Reshaping a minibinder for a Rikenellaceae pyrophosphokinase

The starting design is an 81-residue minibinder that rests its strands and loops against 2-amino-4-hydroxy-6-hydroxymethyldihydropteridine pyrophosphokinase from Rikenellaceae. All structures and effects on binding here are computed, not measured.

Target sequence: MLLLGGNLGDRAAVLAAARSRIAAAVGPLLLVSREYETEPWGAFADGEKRQPFMNQAVVAETDAAPEEVLDIIQQIERELGRPEHRPEYGAAGERIYRCRTIDIDILFYDSEIIDTERLKVPHPRFAERLFALEPAAEIRPGYVHPGLKISLKELFNSILLGDSQ

Starting design: MVTVEDNANYRITTYRVRRDGRRYTLSIVRFINSDSPYGPVTLIIIHDADGKFVLAALFRGFSSSDPDDAFDEAMAAARRR

The predicted pose of the binder on its target:
């Protein structure tokens, strides 16, 4: 299971491009969540407003090993995160820079637990992040987290239960 | 009895807790190096004596490591719903 995230430019178009490249390079998408808009995490606005992230979870079928999947998604991030080749100019002739930012995380790989320098699976911060939990629990509610031994539905409800007023 | 499970990002401490003649298993998951702006992130998971899931509640800013406090706080959160 992979988590897609973007907060720059046309976020829906960036997510669609990422899904297309994952389907071509990793494997067919078996499940695709809705696109969720979330507030920026871990940053406080110092009088500055930030564009919300758009997040989506996907399940891909693949024969690629976990580290091969990591290499593929990192290449996709580099290619989609690059500035456009053709610079854009405004009406006054000023240069307009376009930058696409896409984050692709491995949330799960079957029921494996992987802890190497390059790769930690399940994603170590998954269970504390609503922006990951909500889309993941939508498409795999009954999937049991191999480290925490509870389902994704139970994890999602734990955030709502503990932090709700 | 206490058991401890660690990985790079969280520690799971498991306790046995008794209430009203019933036995439970309480797991306290402490997230290490969380980026939460509300302080420490703690997940509390409760199973019954048969290993069946009872409830889980995730708290930000809850820092107690006392299993009785954690059990009571999680049960109180469930009742507020």
């Amino acid at each position: 299971m992979l988590l897609l995230g973007g907060n720059l430019g046309d976020r829906a178009a960036v997510l669609a491009a990422a899904r297309s490249r994952i389907a071509a390079a990793v494997g067919p998408l078996l499940l695709v969540s809705r696109e969720y808009e979330t507030e920026p995490w871990g940053a406080f606005a110092d009088g500055e407003k930030r564009q919300p992230f758009m997040n989506q979870a996907v399940v891909a079928e693949t024969d690629a090993a976990p580290e091969e999947v990591l290499d593929i998604i990192q290449q996709i991030e580099r290619e989609l995160g690059r500035p456009e080749h053709r610079p854009e100019y405004g009406a006054a002739g000023e240069r307009i820079y376009r930058c696409r930012t896409i984050d692709i995380d491995i949330l799960f790989y079957d029921s494996e637990i992987i802890d190497t320098e390059r790769l930690k699976v399940p994603h170590p911060r998954f269970a504390e992040r609503l922006f990951a939990l909500e889309p993941a629990a939508e498409i795999r509610p009954g999937y049991v987290h191999p480290g925490l031994k509870i389902s994704l539905k139970e994890l999602f409800n734990s955030i709502l239960l503990g932090d709700s007023q | 009895m206490v058991t401890v499970e660690d990985n790079a990002n969280y520690r799971i401490t498991t306790y046995r807790v008794r209430r009203d003649g019933r036995r439970y298993t309480l797991s306290i998951v402490r997230f290490i190096n969380s980026d939460s702006p509300y302080g420490p992130v703690t997940l509390i998971i409760i199973h019954d004596a048969d290993g069946k899931f009872v409830l889980a509640a995730l708290f930000r800013g809850f820092s107690s490591s006392d299993p009785d406090d954690a059990f009571d706080e999680a049960m109180a959160a469930a009742r507020r719903r």

The binder's Tyr10 and Val29 lie against target Leu148, while its Ile45 and Phe53 cover target Ile150. In the binder's fifth strand, Leu58 pairs backbones with target Ser158, and Arg60 hydrogen-bonds to the backbone of target Glu128. Binder Asp35 forms a salt bridge with target Arg129. This design is the first lead, and every change is made in the binder.

1. Would P37R with F53T help or hurt the interaction with the target? Prediction: Hurt, badly. Both positions are in loops, Pro37 resting on target Trp41 and Phe53 on target Ile150 and Glu154. The variant cannot be placed reliably. Losing two nonpolar rings may explain this, but their effects cannot be separated.

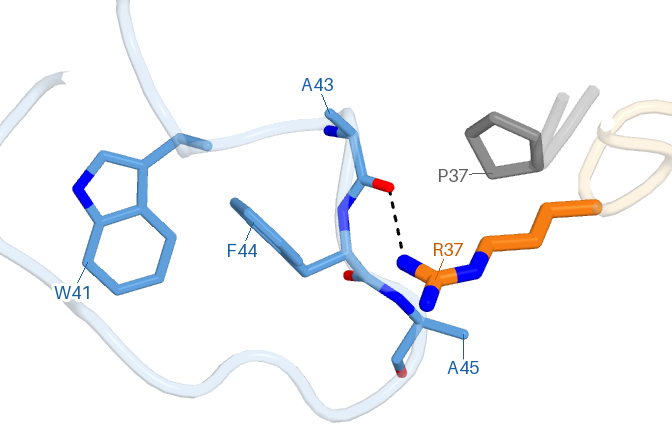
P37R near target Trp41 and Phe44, with the old side chain gray, the new one orange and target residues blue. These views use one predicted model apiece and draw its polar contacts as dashes; some don't hold up in repeat predictions, and the text doesn't count them.

2. Is the A77G variant worth synthesizing for tighter binding? Prediction: No, it probably binds worse. Ala77, in the binder's helix, only grazes target Leu161, and the variant has no dependable pose. Glycine's flexibility may destabilize the helix.

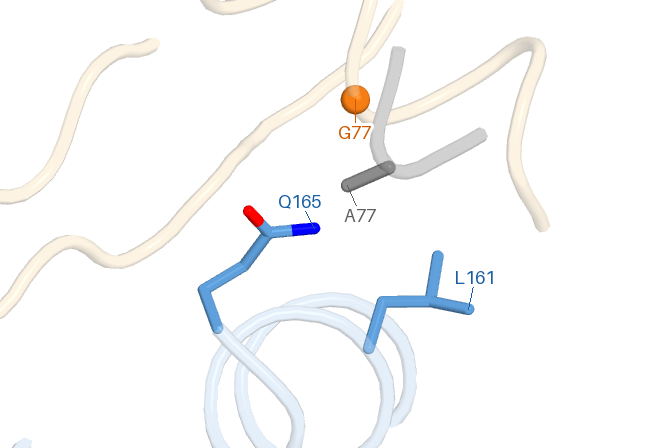
A77G with target Leu161 and Gln165.

3. True or false: F53T with L58R weakens predicted binding. Prediction: False; it barely shifts. Thr53 loses target Ile150 but hydrogen-bonds to Glu154. Arg58 trades leucine's backbone pairing for other hydrogen bonds, to target Ser158 and the Ala127 backbone. Gains may offset losses, and the starting design remains the current lead.

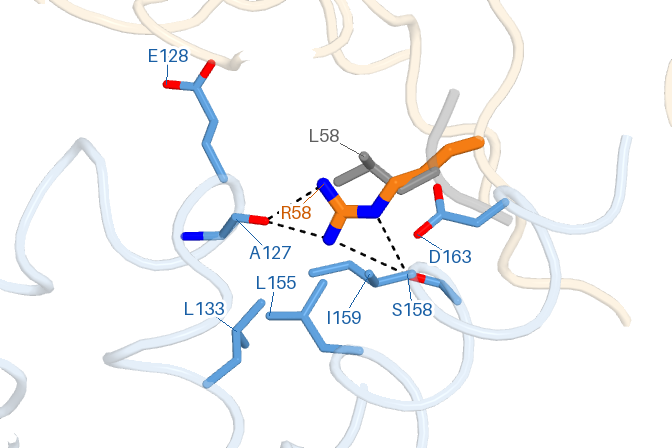
L58R among target Ala127, Glu128, Ser158 and Ile159.

4. Would A8S with H47R help or hurt? Prediction: Help. Loop residue Ala8 hardly reaches target Asp115 and Lys120, whereas serine hydrogen-bonds to both. In the fourth strand, His47 only brushes target Lys149 and Ile150, while the longer arginine bonds to the Lys149 backbone. Either new polar attachment could account for the gain, and both changes are carried forward.

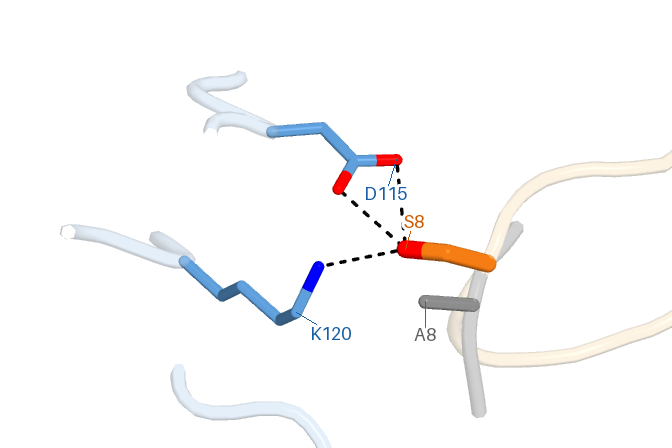
A8S beside target Asp115 and Lys120.

5. Is F53V worth making if the goal is tighter binding? Prediction: No, it probably binds far worse. Phe53 spans target Ile150 and Glu154, and with valine no convincing pose emerges. The short, branched side chain seems a poor substitute for a broad ring.

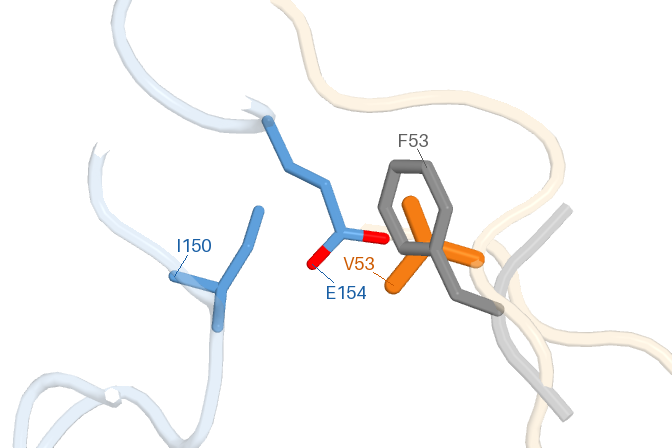
F53V with target Ile150 and Glu154.

6. True or false: N9A with F53V is expected to make a weaker binder. Prediction: True, it becomes weaker. Loop residue Ala9 keeps asparagine's contact with target Pro124, and Val53 still meets target Ile150 and Glu154, presumably covering them less fully. Elsewhere, the fifth strand loses contacts with target Leu161 and Gly162.

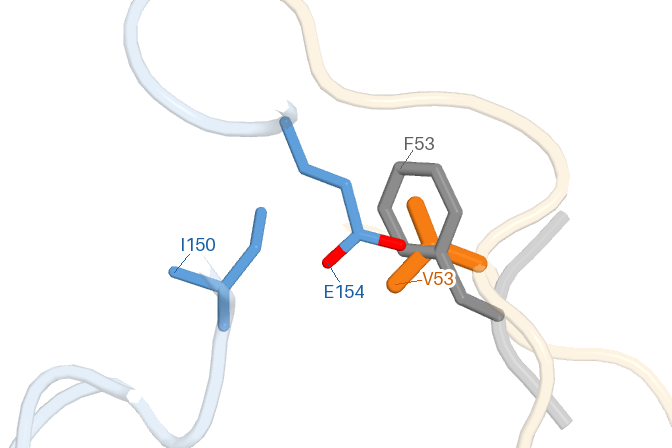
F53V beside target Ile150 and Glu154.

7. Would I32K help or hurt the interaction? Prediction: Help. Neither side chain at this loop position steadily touches the target, and binder Ser8 even loses a backbone hydrogen bond to target Asp115, so the contacts do not explain the gain. Lysine may simply suit an exposed site. I32K joins the current lead.

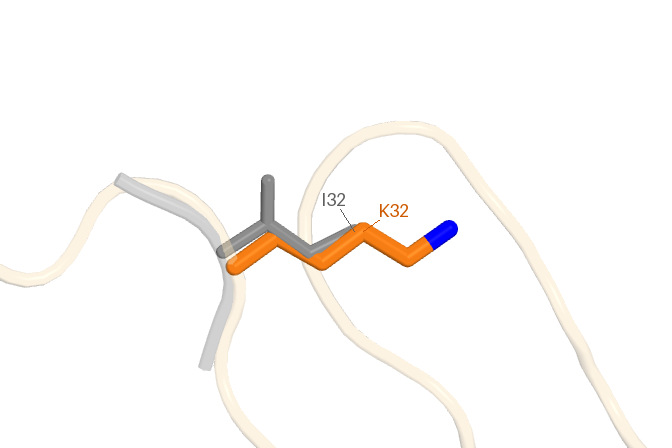
I32K, with no target residue close enough to draw.

8. Is N33Q with A57Y worth synthesizing for higher affinity? Prediction: No, it probably binds much worse. Loop position 33 only skims the target with either residue. In the fifth strand, Tyr57 keeps alanine's contact with target Leu161, adds Gly162 and hydrogen-bonds to Gln165. However, binder Leu58 and Phe59 lose target Ile159 and Gly162 respectively, suggesting that the ring displaces its neighbors.

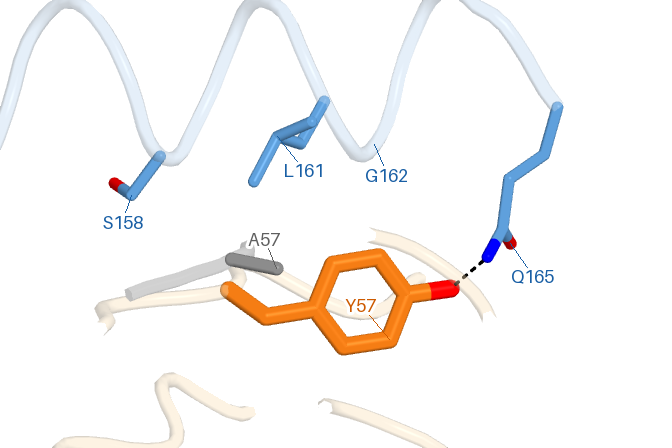
A57Y near target Leu161, Gly162 and Gln165.

9. True or false: F53T with A78V lowers predicted affinity. Prediction: True, by a wide margin. Thr53 retains target Glu154 but gives up Ile150, while helix position 78 grazes target Leu161 before and after. The lost hydrophobic contact is a plausible cause, though neither change is isolated.

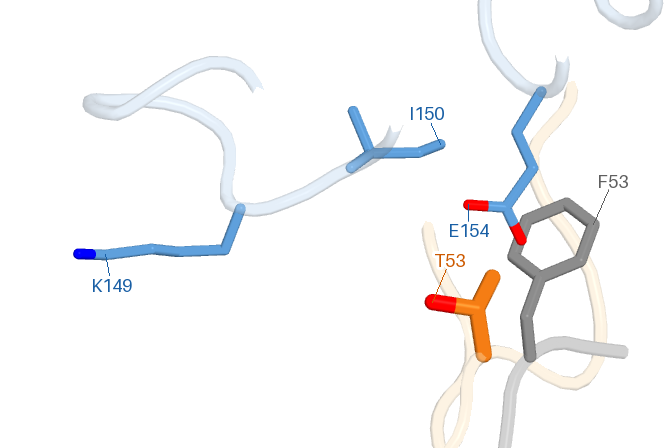
F53T with target Lys149, Ile150 and Glu154.

10. Would A57H with R60Y help or hurt? Prediction: Hurt, severely. His57 adds a hydrogen bond to the backbone of target Leu161, while Tyr60 loses arginine's bond to target Glu128 and makes only glancing contacts. Binder Leu58 and Phe59 lose the same contacts as in trial 8, again suggesting crowding along the strand.

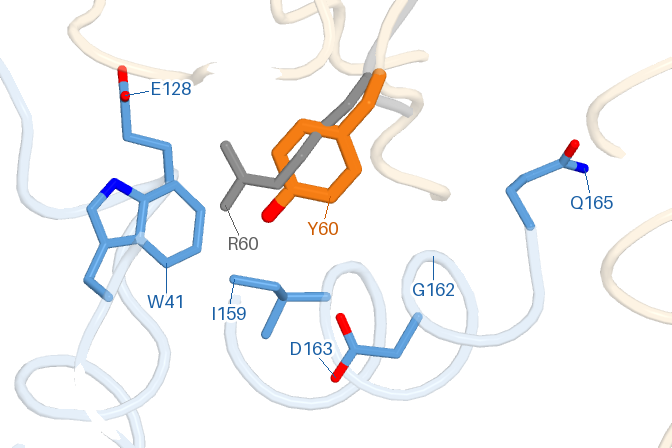
R60Y among target Trp41, Glu128, Ile159 and Gly162.

11. Is R47E with A77L worth making for tighter binding? Prediction: No, it probably binds far worse. No reliable pose is found. Glutamate's side chain cannot donate the hydrogen bond that Arg47 gives the target's Lys149 backbone, and leucine may crowd the helix near target Leu161. Either could be responsible.

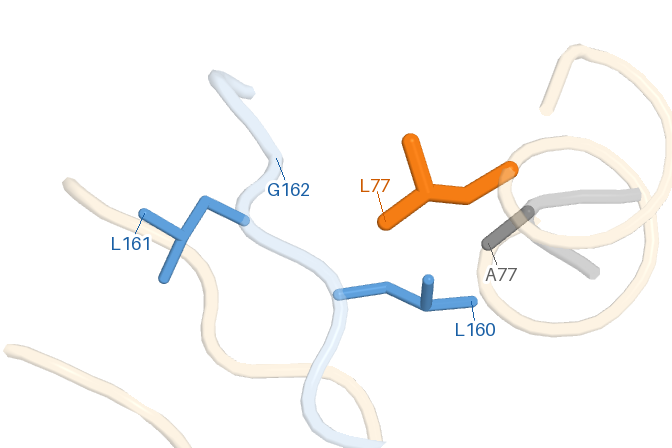
A77L near target Leu160, Leu161 and Gly162.

12. True or false: N33Q with A56F weakens modelled binding. Prediction: True, greatly. In the current lead, Asn33 brushes target Arg125, and fifth-strand Ala56 sits just within reach of target Ile150, Ser158 and Leu161. A phenyl ring may not fit there, but the variant's placement is too uncertain to tell.

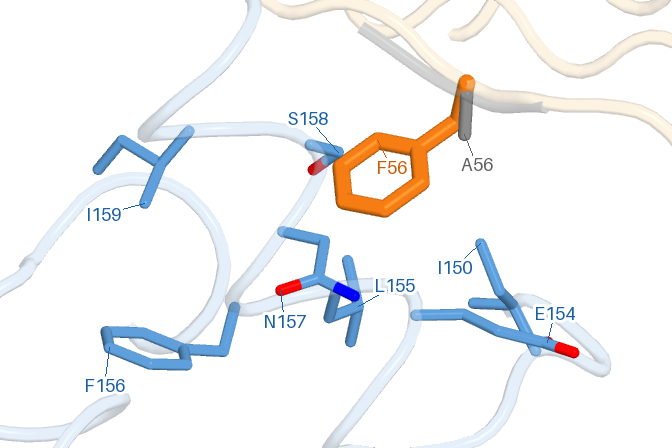
A56F, with the variant laid onto the earlier design's pose, near target Ile150, Glu154 and Ser158.

13. Would F53V help or hurt now that the binder carries Lys32? Prediction: Hurt, substantially. Valine keeps phenylalanine's partners, target Ile150 and Glu154, while binder Arg60 loses its bond to target Glu128. Touching the same residues with a smaller side chain is apparently not enough.

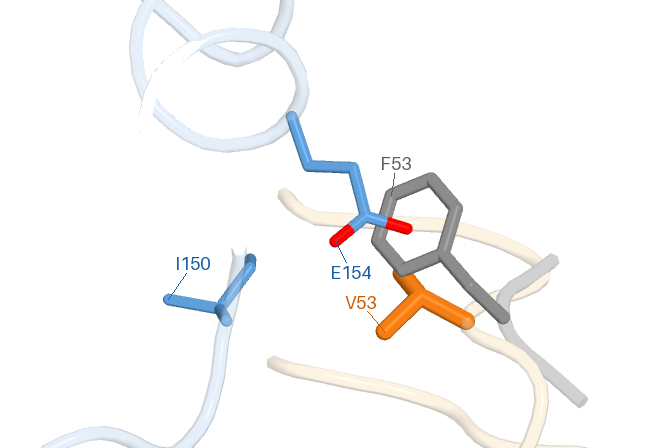
F53V alongside target Ile150 and Glu154.

14. Is I12M with L58K worth synthesizing for tighter binding? Prediction: No, it probably binds worse. Second-strand Ile12 skims target Gly147 and Leu148, and methionine skims only Gly147. Lys58 hydrogen-bonds to target Ala127 and Ser158, but its backbone pairing moves from Ser158 to Ile159 and Leu161, and the pose shifts. That realignment may cost more than the new bonds return.

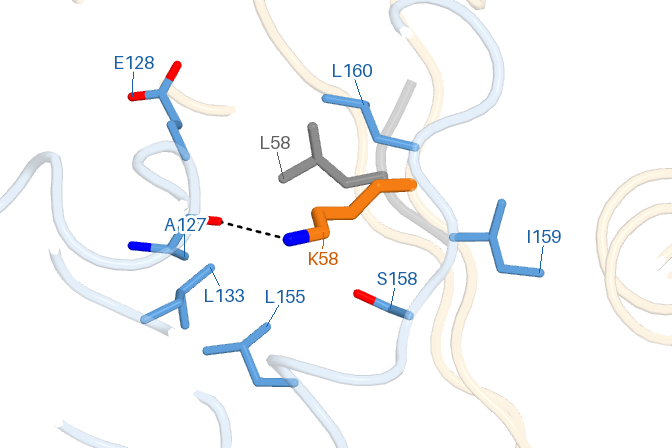
L58K among target Ala127, Ser158, Ile159 and Leu160.

15. True or false: A56H with A57W is expected to make a weaker binder. Prediction: True, much weaker. Two alanines close to target Leu161 become rings, and no trustworthy pose results. This stretch of the fifth strand probably lacks room for them.

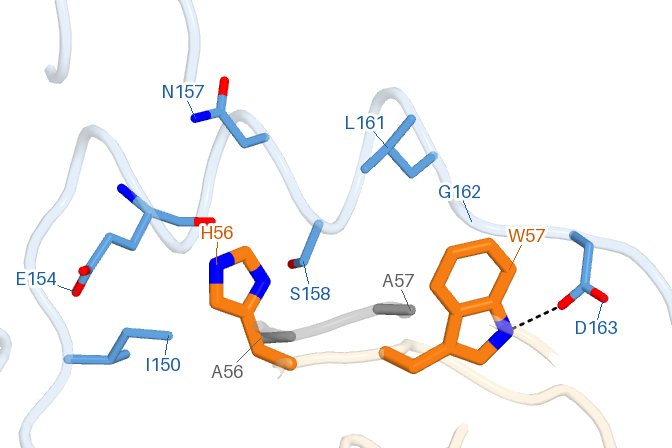
A56H and A57W near target Ile150, Ser158 and Leu161.

16. Would V41L help or hurt the interaction? Prediction: Hurt. Both side chains at this fourth-strand position lean on target Glu128, but with leucine, binder Arg60 loses its bond to that residue's backbone. The extra length may disturb the local fit, and valine generally suits strands better.

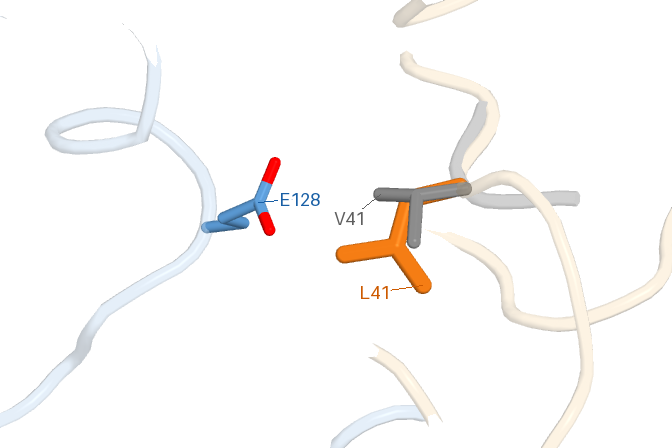
V41L beside target Glu128.

17. Is R47Y worth making for higher affinity? Prediction: No, it probably binds worse. Tyrosine loses the hydrogen bond to the target's Lys149 backbone and only brushes Leu148, Lys149 and Ile150. This single change suggests that arginine's reach and hydrogen-bond donors matter.

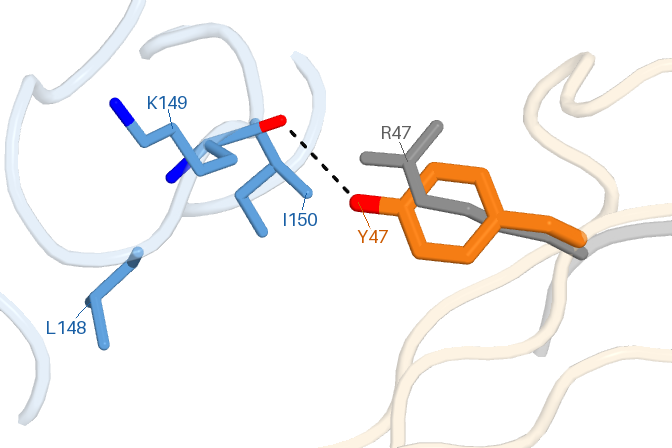
R47Y with target Leu148, Lys149 and Ile150.

18. True or false: L58Q with A78V weakens predicted binding. Prediction: False, it becomes stronger. Gln58 keeps leucine's backbone pairing with target Ser158, extends it to Asp163 and Ser164, and adds hydrogen bonds to Ser158 and the Ala127 backbone. Val78 settles against target Leu161, which alanine hardly reaches. Binder Arg60 exchanges its bond to target Glu128 for one to Asp163, so the former appears dispensable. Either change may contribute, and both are kept.

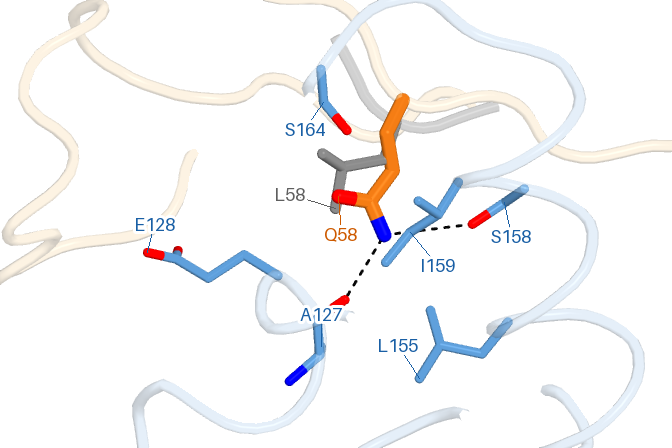
L58Q among target Ala127, Ser158, Ile159 and Ser164.

The best design carries A8S, I32K, H47R, L58Q and A78V. It is predicted to bind far better than the start, with a confidently modelled interface.

Final design: MVTVEDNSNYRITTYRVRRDGRRYTLSIVRFKNSDSPYGPVTLIIIRDADGKFVLAAQFRGFSSSDPDDAFDEAMAAVRRR

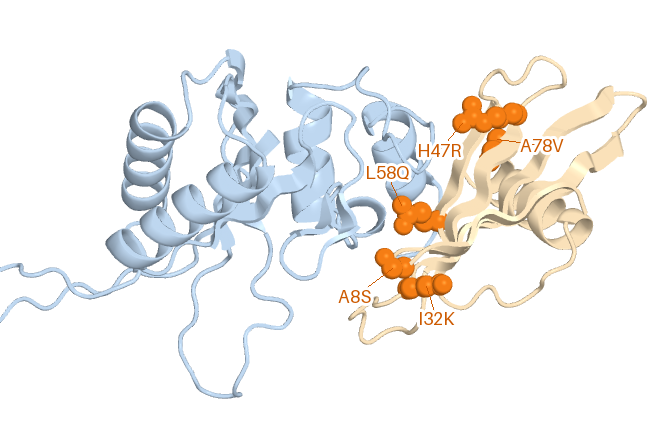
The whole final complex, with the target pale blue, the binder pale orange and side chains that differ from the start as orange spheres.

The predictions favor a binder that covers the target's hydrophobic residues: Tyr10, Val29 and Phe31 on target Leu148, Ile45 and Phe53 on target Ile150, Pro37 and Tyr38 on target Trp41, and Ala57, Ala77 and Val78 on target Leu161. Among these, the large ring at position 53 has the clearest support.

Around that packing, they favor hydrogen-bonding side chains on the binder: a small serine at 8, a long arginine at 47 and a neutral glutamine at 58, although serine and glutamine appear only in paired changes. Lysine is preferred to isoleucine at 32, without any steady target contact.

They disfavor valine at 53, glycine at 77, leucine at 41 and tyrosine at 47. Every variant with a ring at 56 or 57 also fares far worse, always alongside a second change, so small side chains look safest where the fifth strand meets the target.